# Side-chain edits at the interface between a nanobody and an Amycolatopsis RidA family protein

Target, a RidA family protein from Amycolatopsis: MGSTATASYEVRSTGEFAFVGSPVPEPHAQSQSLAEEIRAAIAGVEAGLESAGCSLTDVVKATCYLAEDSYRGEFWGVWAQWFPADAHPVRLTLVAALPHNDRVRLELVAARS

Starting binder, a nanobody (VHH): QVQLQESGGGLVQAGGSLRLSCAASGTISDIYAMGWYRQAPGKEREFVAAILKDGTAYYADSVKGRFTISRDNAKNTVYLQMNSLKPEDTAVYYCAVSVTDDDYFFVISYWGQGTQVTVSS

Predicted complex (target, then binder):
Amino acid sequence: MGSTATASYEVRSTGEFAFVGSPVPEPHAQSQSLAEEIRAAIAGVEAGLESAGCSLTDVVKATCYLAEDSYRGEFWGVWAQWFPADAHPVRLTLVAALPHNDRVRLELVAARS
Amino acid sequence: QVQLQESGGGLVQAGGSLRLSCAASGTISDIYAMGWYRQAPGKEREFVAAILKDGTAYYADSVKGRFTISRDNAKNTVYLQMNSLKPEDTAVYYCAVSVTDDDYFFVISYWGQGTQVTVSS
Repeated sequence: MGSTATASYEVRSTGEFAFVGSPVPEPHAQSQSLAEEIRAAIAGVEAGLESAGCSLTDVVKATCYLAEDSYRGEFWGVWAQWFPADAHPVRLTLVAALPHNDRVRLELVAARS
Repeated sequence: QVQLQESGGGLVQAGGSLRLSCAASGTISDIYAMGWYRQAPGKEREFVAAILKDGTAYYADSVKGRFTISRDNAKNTVYLQMNSLKPEDTAVYYCAVSVTDDDYFFVISYWGQGTQVTVSS
């Protein structure tokens, strides 16, 4: 019994919850603005949510990692376009060293109906 | 209920300056963060600058060194001094306010109606 390699993004469902991480960038993707990189990360987790039968409105917890604190404003602006203020998840935004020159990473937990 | 009123927009030649203001009024709770976003035609709204209650300021890379954000906490007013303006700064500028300190500026509580800034070459 063995496992095969998984795709560059991660989705795992277990019972009542889906766990979605933003995709690792493909090696050929470069020269994005910060806002474009943030939108790509959110689009990636949205696609992961859809593969698990969820949508952004099902998200109950969001952990957001930024490579630099100075990215917070652009992150907030893009995030607000995707998550309404009255239905946002429990959230935390942290500054952390990220691999592959990533500027943003997202990990979400969604509640499955 | 908070209302936001932007002012100071207009038409200016490249290299010029403008100063935007945004005053918050109404039933005001303690305002934690204030900032500016902008949207050019056919583009998505983007971050410009933000300032926290303690004076900590954040800037988009495209405006660092040219724009300065400040606030007057007693008047619940935020200012954006825009120097060395370029045609690519042309956009509607929106004031944004957060009244929650939960993740600081993570959730925008109120948006203004916008003020047009046009920079001609």

The site centred on a helical stretch of the target, Asp69 to Gln81, bordered by Arg39, the loop residues Ala85 and His88, and a strand carrying Arg91, Leu92 and Thr93. In the starting binder's framework, Tyr37 and Phe47 covered target Gly73, Glu74 and Gly77, while Glu44 formed a salt bridge with target Arg39. The binder's CDR2 and CDR3 loops supplied the other contacts. Numbering is sequential along each chain and follows no antibody scheme.

All structures and changes in binding were computed predictions, and none was checked by experiment. Each design was made from the best one so far, called the working design, and its edits were carried forward only where stated.

## CDR2 and the aromatic residues of CDR3

Design 1 combined Tyr58Pro in CDR2 with Phe105Arg in CDR3. The tyrosine had hydrogen-bonded to target Asp69 and rested against Arg72 and Trp76, whereas the phenylalanine had only grazed Trp76. The modelled interaction became weaker, and the binder could not be placed reliably. Loss of the tyrosine's contacts was a plausible cause, although the two edits were not separated.

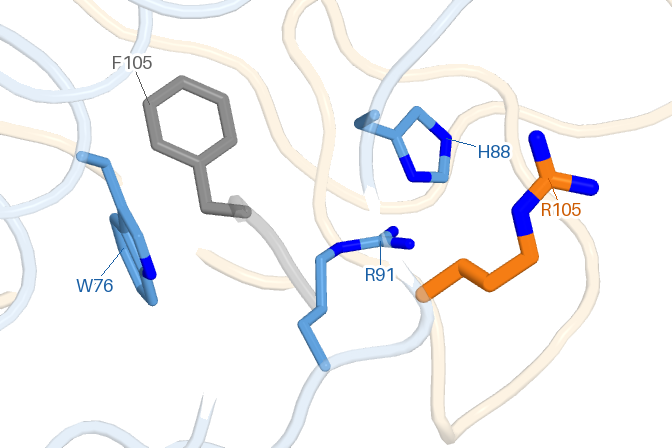
Phe105Arg, overlaid on the earlier pose, with the old side chain in gray, the new one in orange, and target Trp76, His88 and Arg91 in blue. The close-ups each come from a single predicted structure, whose polar contacts are dashed; the text follows the consensus of the predictions, so the two can differ.

Design 2 carried Tyr104Ser, at a CDR3 residue with no consistent target contact. The modelled interaction was essentially unchanged. The serine merely brushed target Arg91, suggesting that neither side chain contributed much in this version of the loop.

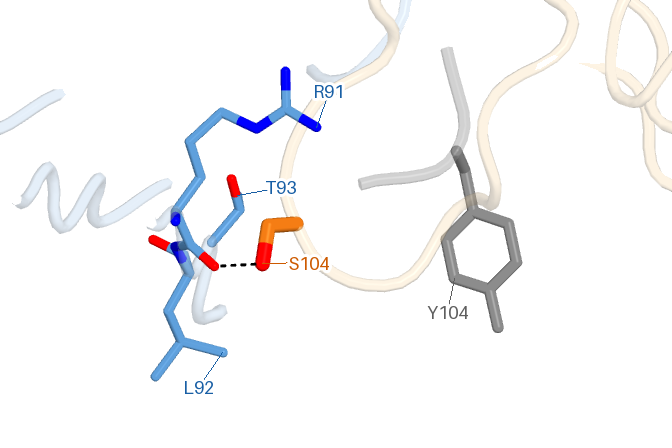
Tyr104Ser beside target Arg91, Leu92 and Thr93, with the old binder overlaid on the new pose.

In design 3, Tyr58Val removed the ring that lay against target Asp69, Arg72 and Trp76, and Asp103Glu lengthened a CDR3 residue that had no settled partner. A weaker modelled interaction followed, with no dependable pose. Valine lacks both the reach and the hydroxyl of tyrosine, which may explain the loss, though the glutamate could have contributed.

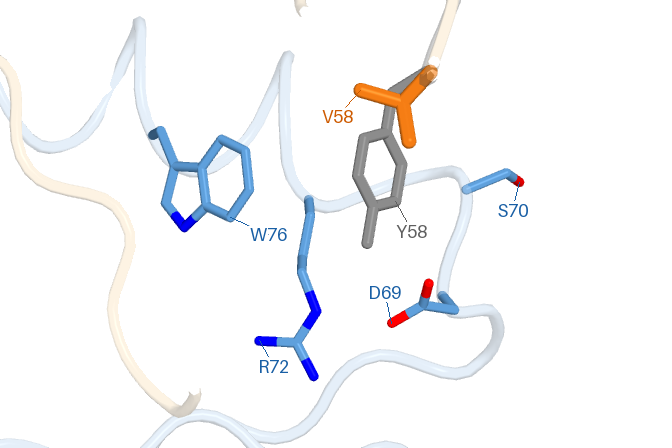
Tyr58Val, overlaid on the earlier pose, among target Asp69, Ser70, Arg72 and Trp76.

Design 4 paired Phe105Trp with Ile108Ser, replacing CDR3 residues that had lightly touched the target, the first at Trp76 and the second at Ala80 and Ala85. The modelled interaction stayed about the same. The tryptophan leaned on target Arg72, and the serine made no lasting contact. Binder Asp103 gained a salt bridge to target Arg72, a backbone hydrogen bond to Arg91 and contact with Leu92, yet these brought no evident net benefit.

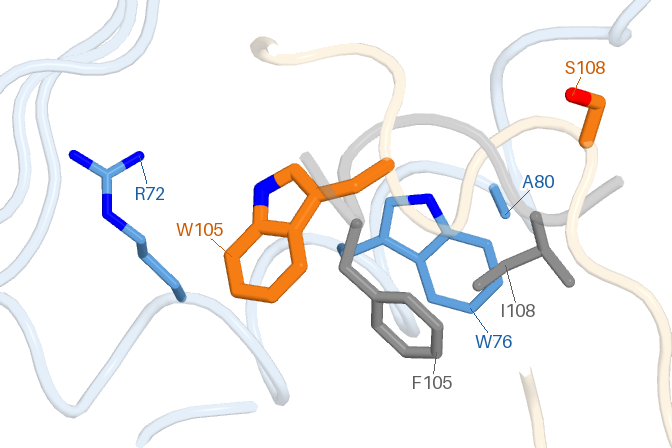
Phe105Trp and Ile108Ser with target Arg72, Trp76 and Ala80.

## The loops around target Trp76 and the strand

Design 5 introduced Phe106Gly, deleting a CDR3 ring that had rested on target Trp76. The modelled interaction grew stronger, and this became the working design. The glycine only skimmed target Trp76, His88 and Arg91, but binder Asp103 now lay against target Leu92. Less bulk and a more flexible backbone probably helped the loop settle along the strand.

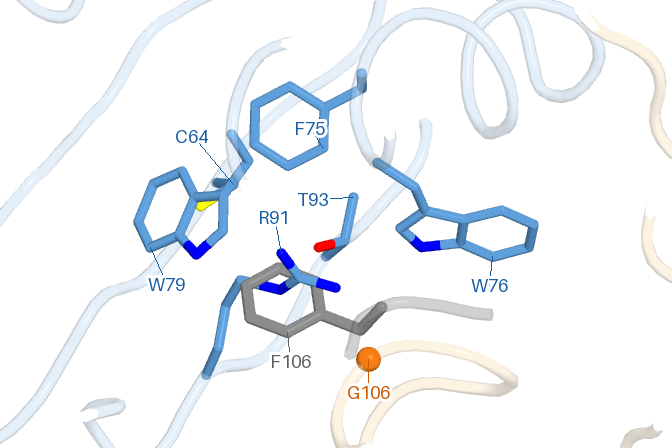
Phe106Gly with target Phe75, Trp76, Trp79, Arg91 and Thr93.

Design 6 combined Asp102Arg and Asp103Trp. Binder Asp102 had made only glancing contact with the strand. Its neighbour Asp103, by now, formed salt bridges with target Arg72 and Arg91, lay along Arg91 to Thr93, and hydrogen-bonded to the backbone and side chain of Thr93. The modelled interaction became much weaker, and no reliable pose emerged. Exchanging two carboxylates for a positive charge and a bulky ring likely suited this arginine-bearing surface poorly.

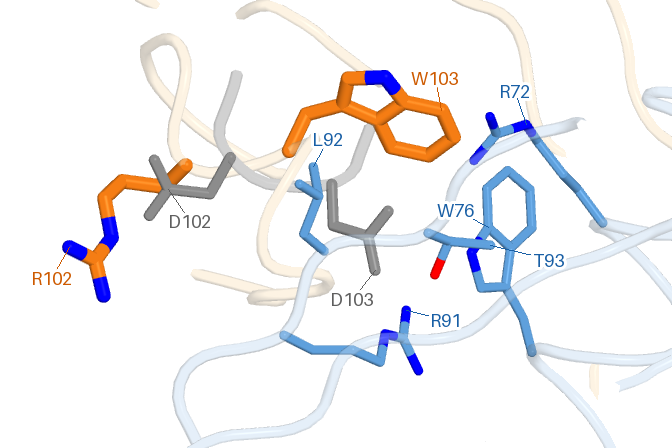
Asp103Trp and Asp102Arg, overlaid on the earlier pose, near target Arg72, Trp76 and Arg91 to Thr93.

Design 7 made the edit Ala57Thr at a CDR2 position that did not engage the target. There was no appreciable change in the modelled interaction. The threonine likewise found no partner, consistent with a position outside the contact surface.

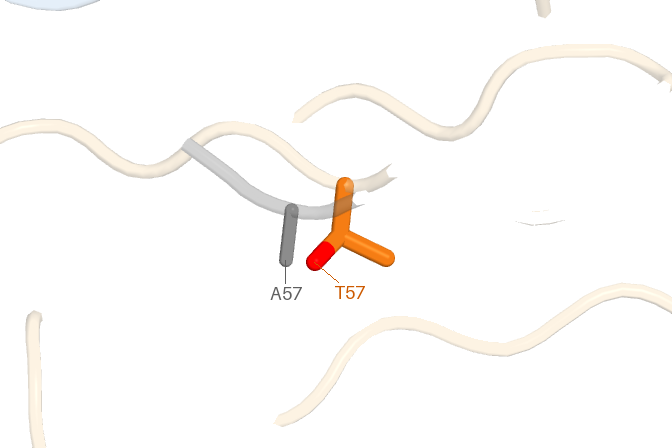
Ala57Thr, with no target residue near enough to be drawn.

In design 8, Tyr104Ser and Phe105Gly removed two rings that both lay on target Trp76 in the working design, the tyrosine also meeting Arg72. The modelled interaction strengthened, and both edits were carried forward. The serine sat against target Arg91 and hydrogen-bonded to its backbone, while the glycine backbone bonded to Trp76. Binder Ala33 gained contact with that tryptophan as binder Tyr58 lost it. A slimmer loop seemed to let the main chain approach the target, but neither edit was isolated in this background.

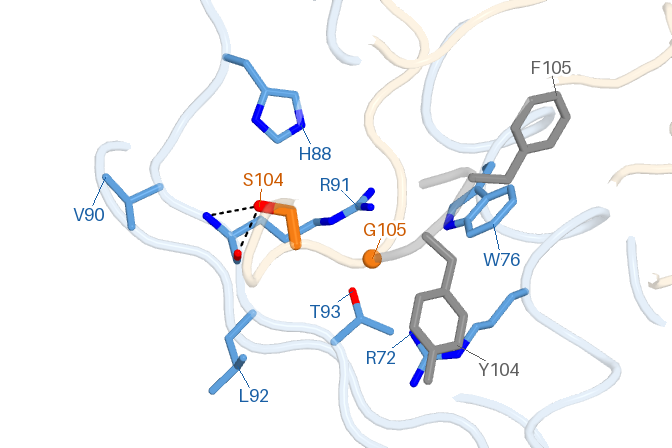
Tyr104Ser and Phe105Gly near target Arg72, Trp76, His88 and Val90 to Thr93, with the old binder overlaid on the new pose.

Design 9 carried Asp102Tyr, at a residue then without any stable contact. The modelled interaction held roughly level. The tyrosine did not engage the target either, so the charge at this position appeared dispensable.

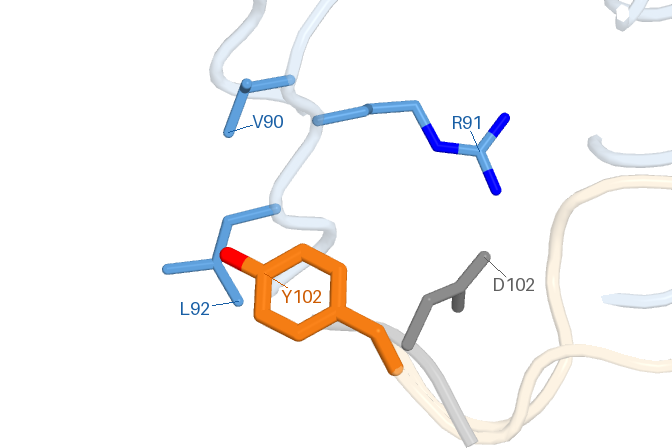
Asp102Tyr near target Val90, Leu92 and Arg91.

## The helical face and its flanks

Design 10 combined Gly105Phe with Ile108Tyr. The glycine had bonded through its backbone to target Trp76, and the isoleucine had sat against Trp76 and Ala80. The modelled interaction weakened sharply, and the binder shifted. The phenylalanine met target Trp76, while the tyrosine lay against His88 and hydrogen-bonded to its backbone. In the framework, binder Tyr37 lost its bond to target Gly73, and binder Glu44 no longer rested on target Arg39. The added bulk may have levered the nanobody out of position.

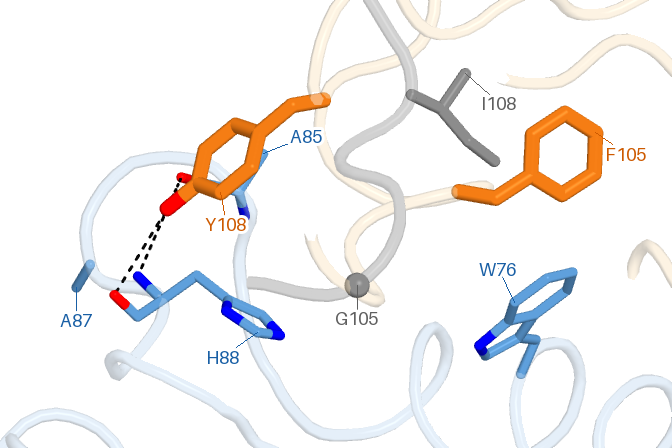
Ile108Tyr and Gly105Phe near target Trp76, Ala85, Ala87 and His88, with the old binder overlaid on the new pose.

In design 11, Ile108Val shortened the side chain on target Trp76 and Ala80, and Ser109Asp replaced a residue just reaching Ala85. The result was a weaker modelled interaction. The valine kept only faint contacts, the aspartate grazed target His88, and the backbone of binder Arg45 lost a hydrogen bond to target Gln81. Looser hydrophobic packing was a likely contributor, although the new charge could also have mattered.

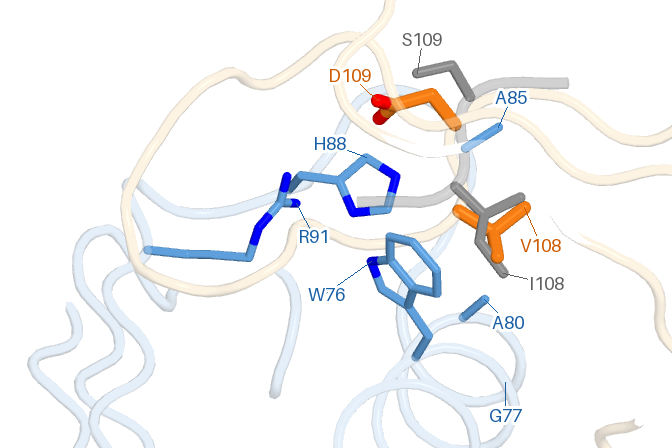
Ile108Val and Ser109Asp with target Trp76, Ala80, Ala85 and His88.

Design 12 introduced Tyr58Asn and Gly105Asn. The tyrosine had bonded to target Asp69 and touched Ser70 and Arg72, and the glycine had supplied the backbone bond to Trp76. The modelled interaction was far weaker, with no trustworthy placement of the binder. Asparagine may have been too short to replace the ring, too restrictive to replace glycine, or both.

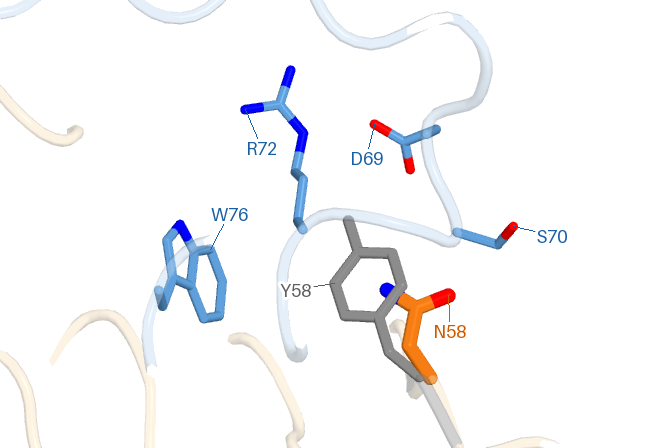
Tyr58Asn, overlaid on the earlier pose, with target Asp69, Ser70, Arg72 and Trp76.

Design 13 paired Tyr58Phe, removing the hydroxyl from the residue that bonded to target Asp69, with Gly106Asn, at a residue lightly touching Trp76 and Arg91. Again the modelled interaction weakened greatly, and the pose was uncertain. Keeping the ring was not enough in this combination. The lost hydrogen bond and the added side chain in CDR3 were both credible causes.

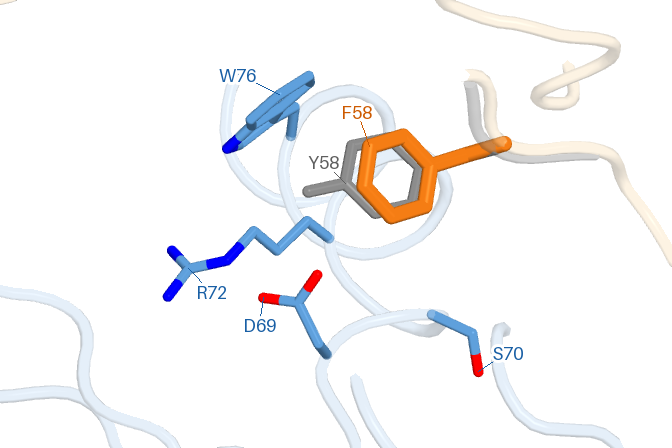
Tyr58Phe, overlaid on the earlier pose, beside target Asp69, Ser70, Arg72 and Trp76.

## CDR3 along target Asp69, Arg91 and Ala85

Design 14 combined Ala57Thr, at the non-contacting CDR2 position, with Ser104Arg, replacing the serine bonded to the backbone of target Arg91. The modelled interaction became stronger, and both edits entered the working design. The arginine formed a salt bridge with target Asp69, despite lying near the like charge of Arg72, while the threonine remained unengaged. Binder Tyr37 gained a hydrogen bond to the backbone of target Gly77, and binder Tyr58 and Asp103 settled against target Trp76 and Arg91, respectively. Binder Ala33, Arg45 and Gly105 each gave up contact or hydrogen bonding. The salt bridge was the likelier source of the gain, since Ala57Thr alone had been neutral, albeit in an earlier background.

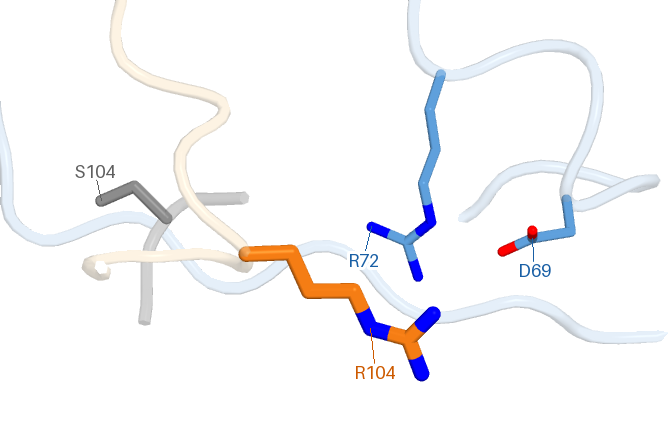
Ser104Arg with target Asp69 and Arg72, the old binder overlaid on the new pose.

In design 15, Arg104Ser removed the arginine paired with target Asp69, and Ser109Val replaced the serine at the edge of Ala85. The modelled interaction weakened. The new serine returned to target Arg91 and the valine rested on Ala85, but binder Asp103 lost its salt bridge and packing with target Arg91, as well as its bond to the Thr93 backbone. The small hydrophobic contact apparently did not make up for these losses.

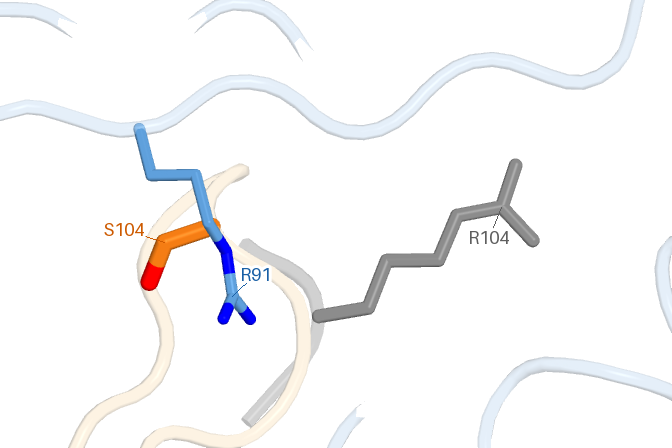
Arg104Ser beside target Arg91, with the old binder overlaid on the new pose.

Design 16 carried Gly106Pro alone, at a residue whose backbone now hydrogen-bonded to target Arg91. This made the modelled interaction weaker. The proline kept that bond and added contact with target Trp76, and binder Arg104 and Gly105 gained contacts on the strand. However, binder Asp103 lost its salt bridge to target Arg91 and its packing against Arg91 and Leu92. The rigid ring probably reshaped the loop at the aspartate's expense.

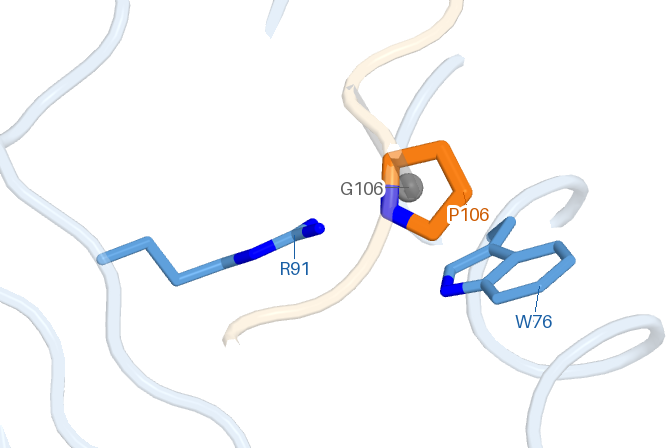
Gly106Pro with target Trp76 and Arg91.

Design 17 joined Thr100Ser, at a CDR3 residue with no regular target contact, to Ser109Val, at the serine grazing target Ala85. A much weaker modelled interaction resulted, along with a shifted pose. Neither new residue made closer contact than its predecessor, yet the salt bridges to target Arg91 and Asp69 were lost, and binder Tyr58 left target Trp76. Local contacts did not explain the change, which may have been transmitted through the shape of the loop.

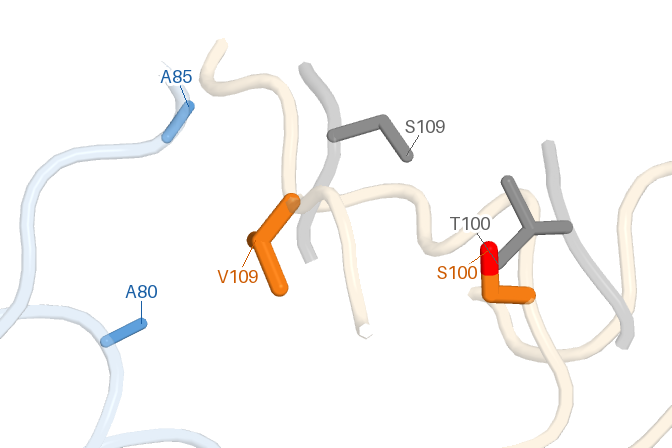
Ser109Val and Thr100Ser, with target Ala80 and Ala85.

Design 18 combined Asp103Thr and Val107Thr. The aspartate had held target Arg91 to Thr93 through packing, a salt bridge and hydrogen bonds, and the valine had lain against His88. The modelled interaction got weaker. Binder Thr107 contacted target Ala85 and His88, but binder Thr103 only brushed target Arg72, Arg91 and Leu92, and binder Arg104 parted from target Asp69. Loss of the carboxylate was the more plausible cause, although it was not tested alone.

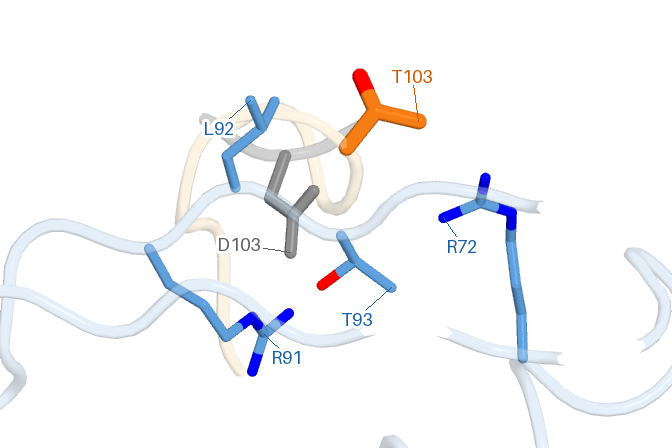
Asp103Thr with target Arg72, Arg91, Leu92 and Thr93.

Design 19 carried Thr100Ser by itself, at the threonine that had no steady partner. The modelled interaction was practically unaltered, and the serine also stayed unengaged. By inference, the large loss in design 17 arose from Ser109Val or from the two edits together.

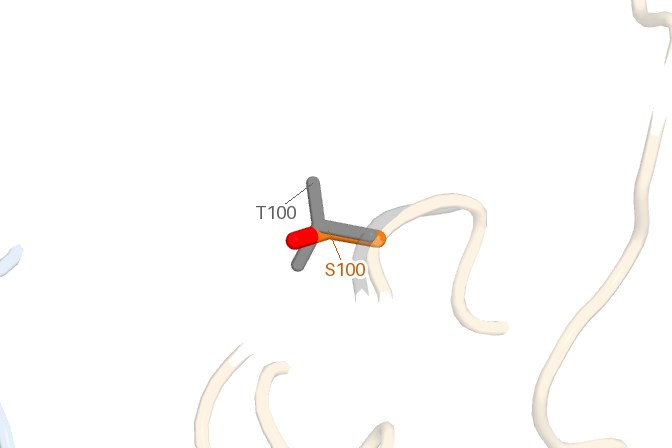
Thr100Ser, with no target residue close enough to be shown.

## The whole interface

Design 14 was the best overall, with a modelled interaction far stronger than that of the starting nanobody, although its interface was predicted with only moderate confidence. It differed from the start by Ala57Thr, Tyr104Arg, Phe105Gly and Phe106Gly.

Final binder: QVQLQESGGGLVQAGGSLRLSCAASGTISDIYAMGWYRQAPGKEREFVAAILKDGTTYYADSVKGRFTISRDNAKNTVYLQMNSLKPEDTAVYYCAVSVTDDDRGGVISYWGQGTQVTVSS

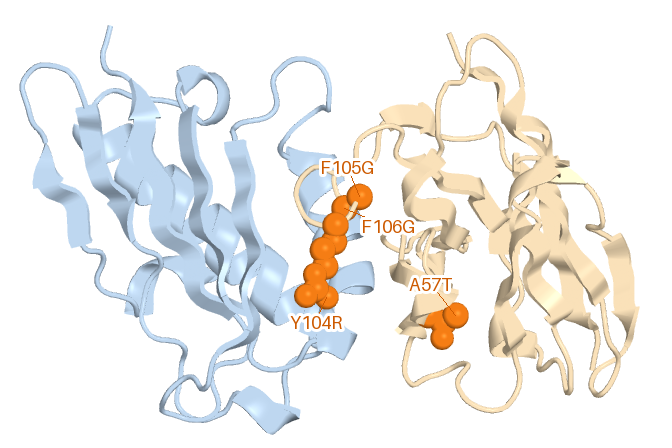
The final complex, with the target in pale blue, the binder in pale orange and the side chains that differ from the start as orange spheres.

On the target's helical face, the predictions favored aromatic side chains from the framework and CDR2. Binder Tyr37 and Phe47 covered target Gly73, Glu74 and Gly77, with binder Glu44 on target Arg39 and binder Leu52 on target Trp76, although none of these was varied. Binder Tyr58 offered both a broad ring and a hydrogen bond to target Asp69. Every design that replaced it had a weaker modelled interaction, though each also carried a second edit.

In CDR3, the predictions favored a pair of opposite charges followed by a small, flexible segment. That meant aspartate at binder position 103 for target Arg91 and Thr93, arginine at 104 for target Asp69, and glycines at 105 and 106. Medium-sized hydrophobic residues completed the surface, with binder Val107 on target His88 and binder Ile108 on target Trp76. Binder positions 57, 100 and 102 tolerated the single edits tried.

The predictions argued against phenylalanine or proline at binder position 106. On the less direct evidence of paired edits, they also argued against removing the charges at 103 and 104, enlarging Gly105, resizing Ile108 once the loop had been slimmed, and replacing Ser109 with valine or aspartate. Added contacts were not favored when they came at the cost of the salt bridges to target Arg91 or Asp69.